# Design review: a nanobody against a Thermus Roadblock/LAMTOR2 protein

The target is a Roadblock/LAMTOR2 domain-containing protein from Thermus.

Target sequence: MVGAEAIEALGREILEALKRRTGAEGEGYVLWGLTPAELITSLTGLAKEVPALVPRLPLYAERIRQGGFTLLVLLVGQEGEVYLVGTEAPLELLPRGVA

Starting nanobody, numbered sequentially along the chain: QVQLVESGGGLVQAGDSLRLSCAASGRTFSDYYMGWFRQALGKEREFVAVISPSGGSTYYTDSVKGRFTISRDNAKNTVYLQMNSLKPEDTAVYYCARVSAGFLSDRGPKFFAPYWGQGTQVTVSS

Backbone model:
């Protein structure tokens, strides 16, 4: 598998499935981190570009920590609704030595 | 704490080439994505190039594709940035960094790194 291209393809597949399941229209985002803490760094970075996420950051950070997520897909709907799917990314998509 | 030391910057003319080097301390260098970032005066720091731990995957910001090449030598704990066909808009402080996170949006990828070097200045005159 090829690095960021494989992560992008996986994230897009998850995003499309999320759109189908929810029926929501909106903007999709794929986030990753070597650890859950670093995924939270990605989320905080995204919130600078998507201000609607700012009030949700504490809740989403808690979910990321508890779930051990290293990959997060967000769908931000036009009315401000947020749908998320978190998972642990396959090892071949992340560098070896992720803690 | 990880220490990252950049070198190879300088004053050059448009069209010239430079090679930047980044020496990393620590036993786990080969475990990390490594990147070059730059910050021009009055602008936000931006990603320039990122390389996977093995060197098998590389990523470039659009403005440097075809001109810059990132590489690594894990035996020497060193990352390089070969910069060809330099332009005045490449003028910036260049930072080596250990990359640990990112996201993809319609605006393209973004990478984040908690540990950075002190930087090396590249100035390209017309």
């Amino acid at each position: 598998m090829v690095g960021a291209e494989a992560i992008e393809a996986l994230g897009r597949e998850i995003l499309e499935a999320l759109k189908r399941r929810t029926g929501a229209e909106g903007e999709g985002y794929v986030l990753w981190g070597l650890t859950p803490a670093e995924l939270i760094t990605s989320l905080t970075g995204l919130a600078k570009e998507v201000p609607a996420l700012v009030p949700r950051l504490p809740l989403y950070a808690e979910r990321i920590r508890q779930g051990g997520f290293t990959l997060l897909v967000l769908l931000v709907g036009q009315e401000g609704e947020v749908y998320l799917v978190g998972t642990e990314a396959p090892l071949e998509l992340l560098p070896r030595g992720v803690a | 704490q990880v220490q990252l030391v950049e070198s190879g910057g300088g004053l050059v003319q448009a069209g010239d080439s430079l090679r930047l080097s980044c020496a990393a301390s620590g036993r786990t260098f080969s475990d990390y994505y490594m990147g070059w970032f730059r910050q021009a005066l009055g602008k936000e720091r931006e990603f320039v190039a990122v390389i996977s731990p093995s060197g098998g995957s590389t990523y470039y910001t659009d403005s440097v594709k075809g001109r810059f090449t990132i590489s690594r030598d894990n035996a020497k704990n060193t990352v390089y940035l070969q910069m060809n066909s330099l332009k005045p808009e490449d003028t910036a402080v260049y930072y080596c960094a250990r990359v640990s996170a990112g996201f993809l949006s319609d605006r393209g990828p973004k990478f984040f790194a908690p540990y950075w070097g002190q930087g090396t200045q590249v100035t390209v005159s017309s």

All structures and binding effects here are computed, so experiments could show something different.

## CDR3 against the target's strands and helices

With L104G+D106E+F112E in place, predicted binding falls sharply. In the starting binder, L104 rests against target E8 and shares a backbone hydrogen bond with target V30, D106 sits near the like charge of target E27, and F112 covers the target helix at T41, S42 and G45. The variant has no reliable pose. Losing hydrophobic side chains is a plausible cause, but the swaps cannot be judged separately.

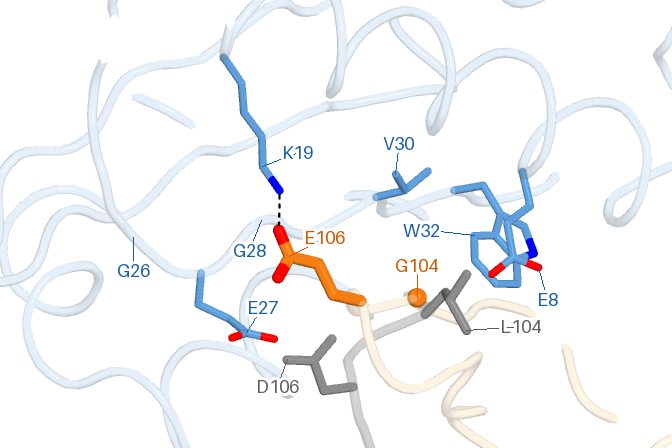
L104G and D106E near target E8, E27 and V30, with old side chains in gray, new ones in orange and target residues in blue. Each close-up shows one of several predicted models, with close polar atoms joined by dashes; only those that persist from model to model count as bonds in the text.

For F103S, predicted binding to the target is lower. The binder's F103 lies between L31 on a target strand and G45, L46 and E49 on a target helix. The variant cannot be placed with confidence, but serine is probably too small and polar to fill that space.

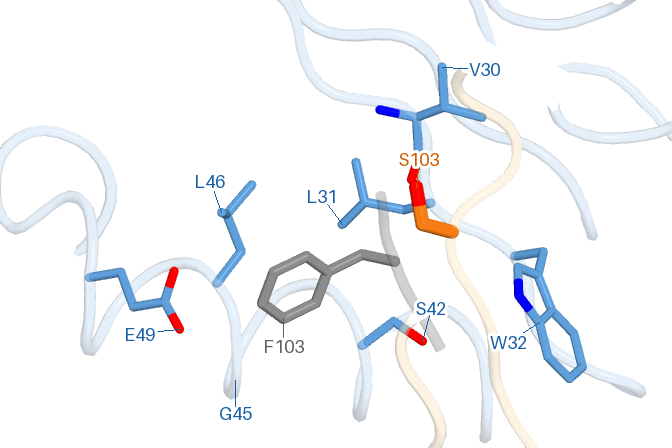
F103S laid onto the earlier design's pose, beside target L31, G45, L46 and E49.

F111I appears to impair binding severely in the model. The binder's F111 leans on target W32, and no dependable pose emerges with isoleucine. Since the side chain stays hydrophobic, the ring's size or flat shape may be what matters.

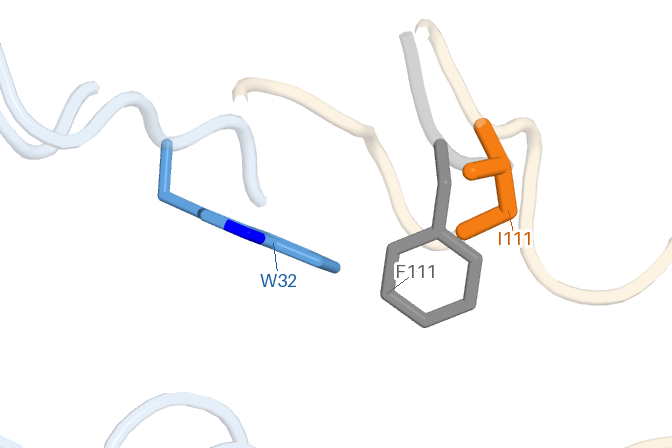
F111I beside target W32.

With V99D+F103E+R107L, the binder is predicted to hold the target far less firmly. Before the swaps, V99 touches target W32, F103 sits against target L31 and L46, and R107 only grazes target E49. The new pose is uncertain. Acidic groups are probably costly against these nonpolar side chains, though the blame cannot be assigned to one swap.

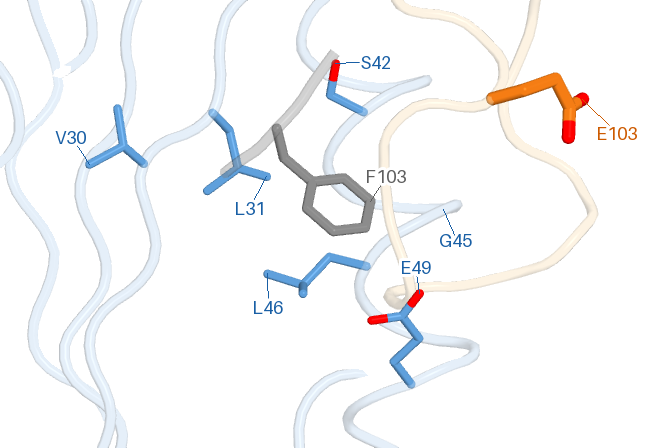
F103E laid onto the earlier design's pose, near target L31, L46 and E49.

The F112Q variant, modelled in complex with the target, is seemingly a weaker binder. It gives up the ring that covers target T41, S42 and G45, and its own contacts are unresolved. Glycine leaves a shallow spot on a helix, which may suit a flat ring better than a flexible amide.

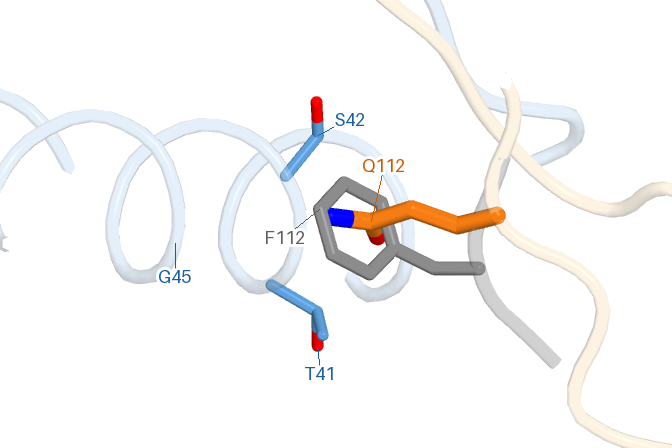
F112Q beside target T41, S42 and G45.

The prediction for S57E+G102V+F103Y is a large loss of binding. The binder's S57, in CDR2, has no consistent partner, whereas the backbone of G102 hydrogen bonds to target S42 and to the backbone of target W32. The variant lacks a trustworthy pose. Valine may crowd this close approach, and the effect of adding a hydroxyl to F103, near target L31 and L46, remains unknown.

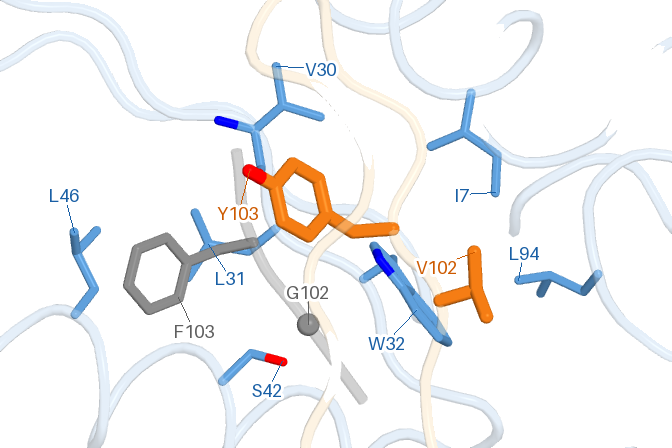
F103Y and G102V laid onto the earlier design's pose, near target L31, W32, S42 and L46.

With F111M in place, predicted binding drops steeply. The ring that meets target W32 is again removed, and again the binder cannot be placed reliably. Flexible methionine does not stand in for it any more than branched isoleucine does, which suggests a need for an aromatic side chain, either to meet the target or to shape CDR3. The starting sequence remains the best design so far.

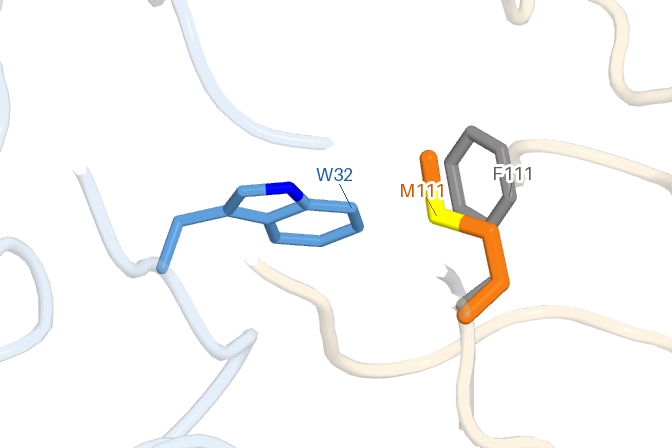
F111M beside target W32.

For S100T+F103W+F112Y, predicted binding to the target is higher. The binder's T100 keeps serine's backbone hydrogen bond with target L34 and its hydrogen bond to target E38. W103 retains target L31, L46 and E49, leaves G45, and reaches Y29 and S42, while the binder's Y112 rests on target T41 and S42. The larger indole may fill the space between strand and helix more fully, but no variant isolates it. All three swaps are carried forward.

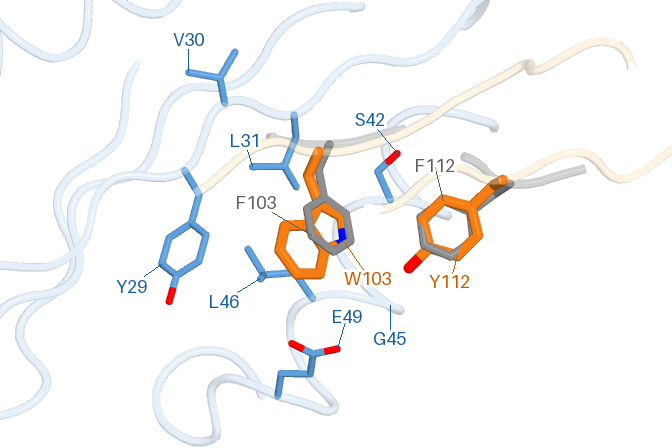
F103W and F112Y among target Y29, L31, S42, L46 and E49.

## CDR3 charges and backbone contacts

K110R appears to improve binding in the model. The binder's K110 has no steady partner in the best design so far, whereas arginine forms a salt bridge with target E49. Its longer reach and broad charged group may make that pairing easier to maintain. A contact between binder D31 and target R96 disappears, but the balance is favorable and R110 is kept.

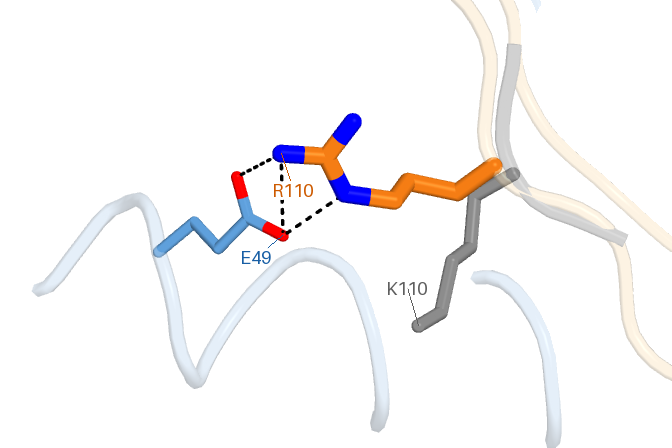
K110R beside target E49.

With T100V+G102D+R107Y, the binder is expected to hold the target much less firmly. Valine removes the hydroxyl with which T100 can bond to target E38, aspartate adds bulk and charge where G102 pairs with target W32, and tyrosine cannot keep the salt bridge that R107 now makes with target E27. Any of these could contribute, and there is no reliable pose to distinguish them.

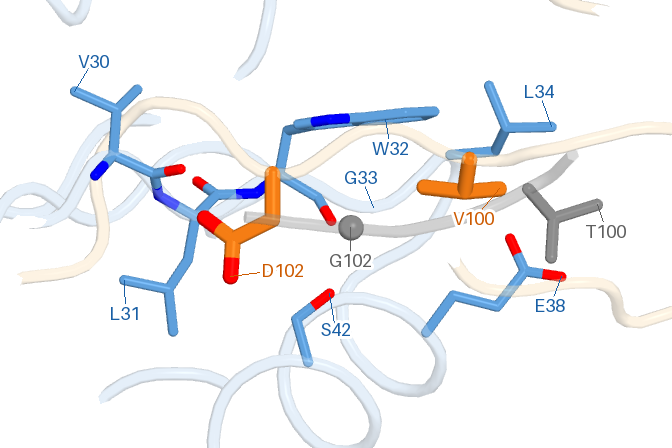
T100V and G102D laid onto the earlier design's pose, near target W32, L34, E38 and S42.

## The target's first helix and the neighboring strand

The L104F variant, modelled in complex with the target, is seemingly a stronger binder. Phenylalanine keeps leucine's contact with target E8 and the backbone hydrogen bond with target V30, and it also lies against target V30 and W32. Elsewhere, binder Y33 gains a hydrogen bond to the backbone of target A4, and binder D106 gains a salt bridge with target R12. The ring probably fills this site better and may help seat the surrounding loops. F104 joins the best design so far.

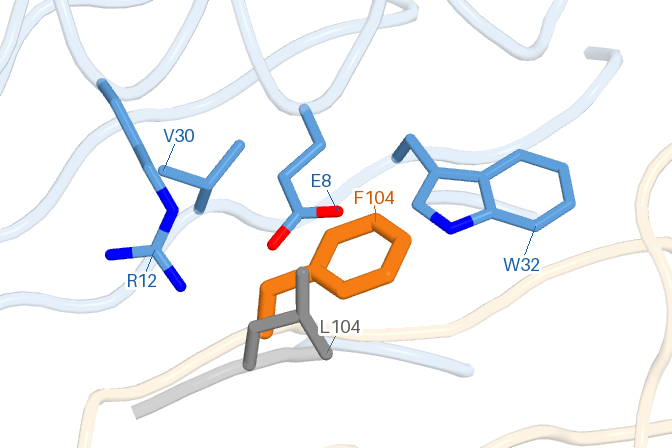
L104F among target E8, R12, V30 and W32.

The computed result for P53W+G102A+D106S is a large loss of binding. Binder position 53 moves from target E5 to G3, L93 and L94. S106 hydrogen bonds to target E27 but gives up the salt bridge with target R12. A102 keeps glycine's backbone bonds and now touches target W32, while binder V99 and F104 both lose that residue and F104 also loses target V30. Even a methyl group at 102 may therefore disturb the packing, although the other swaps cloud this reading.

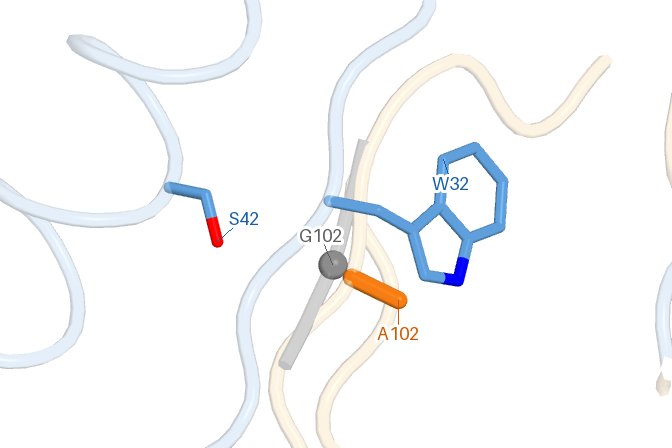
G102A beside target W32 and S42.

With P53W alone in place, predicted binding stays about level. Proline's contact with target E5 goes, and tryptophan finds no lasting partner. Binder Y32 picks up target G3, the backbone of binder G56 bonds to target E5, and F104 slips off target V30. The swap is not kept. Its neutrality suggests that the previous loss involves G102A, D106S or both.

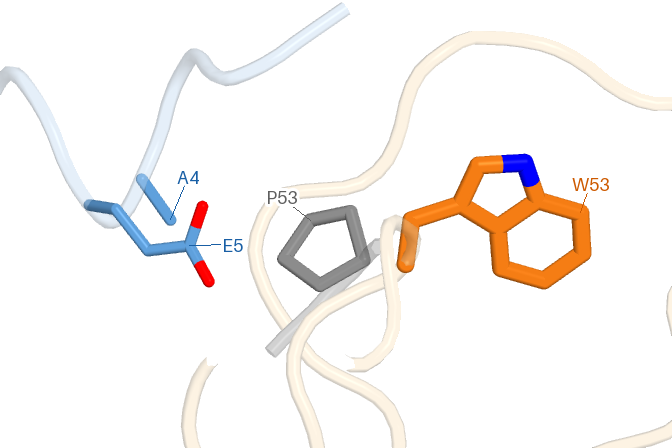
P53W near target A4 and E5.

For D31Y+S54H+F104Y, predicted binding to the target is lower. In CDR1, Y31 adds target G97 to the P95 and R96 contacts that D31 makes in the best design so far. In CDR2, H54 loses serine's hydrogen bonds to target E5 and only brushes target M1 and R96. Y104 keeps target E8, W32 and the backbone bond but no longer nestles against V30, and binder D106 loses its salt bridge with target R12. The lost polar contacts may matter most, since P53W gives up the same V30 packing with little effect.

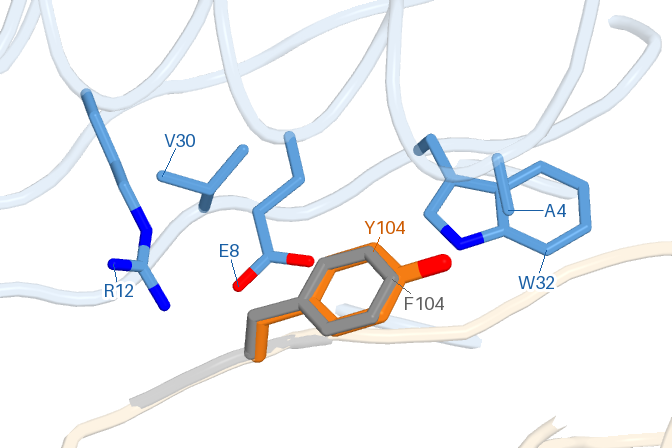
F104Y among target A4, E8, R12, V30 and W32.

## CDR3 across both target helices

W103F+F104I+Y112L appears to impair binding greatly in the model. The binder's F103 regains target G45 but loses Y29. I104 keeps target E8 and its backbone bond without packing against target V30 or W32, and L112 touches target T41 and S42 but misses G45, which Y112 reaches in the best design so far. The salt bridge from binder D106 to target R12 also goes. All the new side chains are hydrophobic but smaller, so reduced coverage is a likely cause.

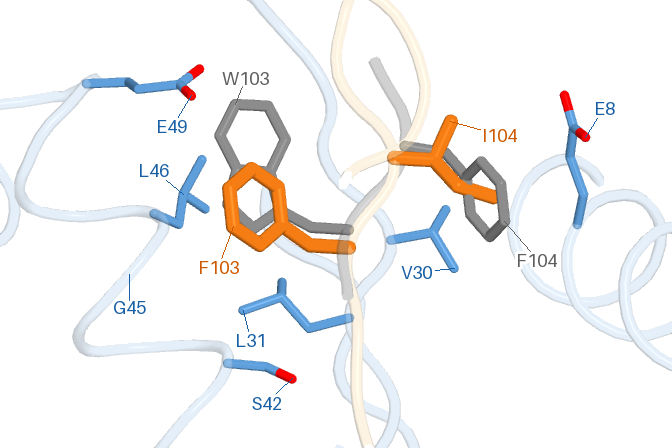
W103F and F104I near target E8, V30, L31, L46 and E49.

With F104G+R110K+Y112E, the binder is predicted to grip the target far less firmly. G104 retains only the backbone bond with target V30, E112 keeps target T41 but loses S42 and G45, and binder D106 again parts from target R12. K110 does form the salt bridge with target E49 here, so that pairing is not unique to arginine. Removal of the aromatic rings is the likelier explanation, and none of these swaps is kept.

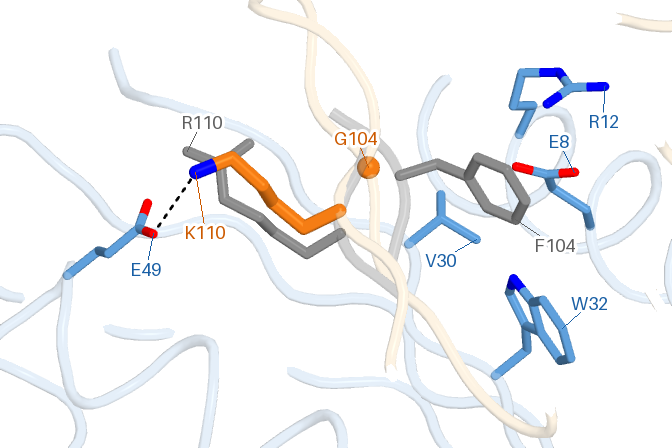
F104G and R110K near target E8, R12, V30, W32 and E49.

## The whole interface

The best design overall is S100T+F103W+L104F+K110R+F112Y. It is predicted to bind far better than the starting nanobody, with moderate confidence in the modelled interface.

Final sequence: QVQLVESGGGLVQAGDSLRLSCAASGRTFSDYYMGWFRQALGKEREFVAVISPSGGSTYYTDSVKGRFTISRDNAKNTVYLQMNSLKPEDTAVYYCARVTAGWFSDRGPRFYAPYWGQGTQVTVSS

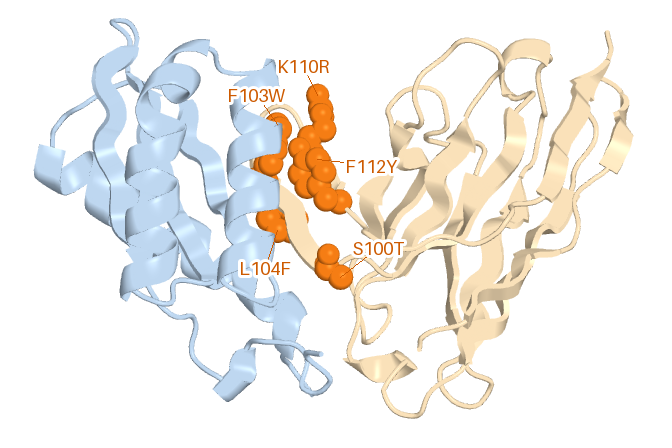
The final complex, with the target in pale blue, the binder in pale orange and the side chains that differ from the start as orange spheres.

The predictions favor a binder whose CDR3 backbone pairs with target L34, W32 and V30 through positions 100, 102 and 104, with aromatic side chains around that pairing. Phenylalanine at 104 has direct support from a single swap. Position 103 favors a large ring between target L31 and L46, and 112 favors a ring over target T41, S42 and G45, although W103 and Y112 show their gain only together with T100. F111 is worth keeping even though it has no steady target contact in the final model, because both replacements sharply weaken predicted binding.

Around this core, the favored design places R110 against target E49, R107 against target E27 and D106 against target R12. It keeps nonpolar V99 on target W32, and uses small hydroxyl side chains at 100 for target E38 and at 52 and 54 for target E5. Of these, only R110 is tested alone. Binder position 53 tolerates tryptophan without benefit.

The predictions argue against small, acidic or non-aromatic replacements for the CDR3 rings. They also favor leaving G102 as glycine: every variant with a side chain there fares far worse, though each carries other swaps too.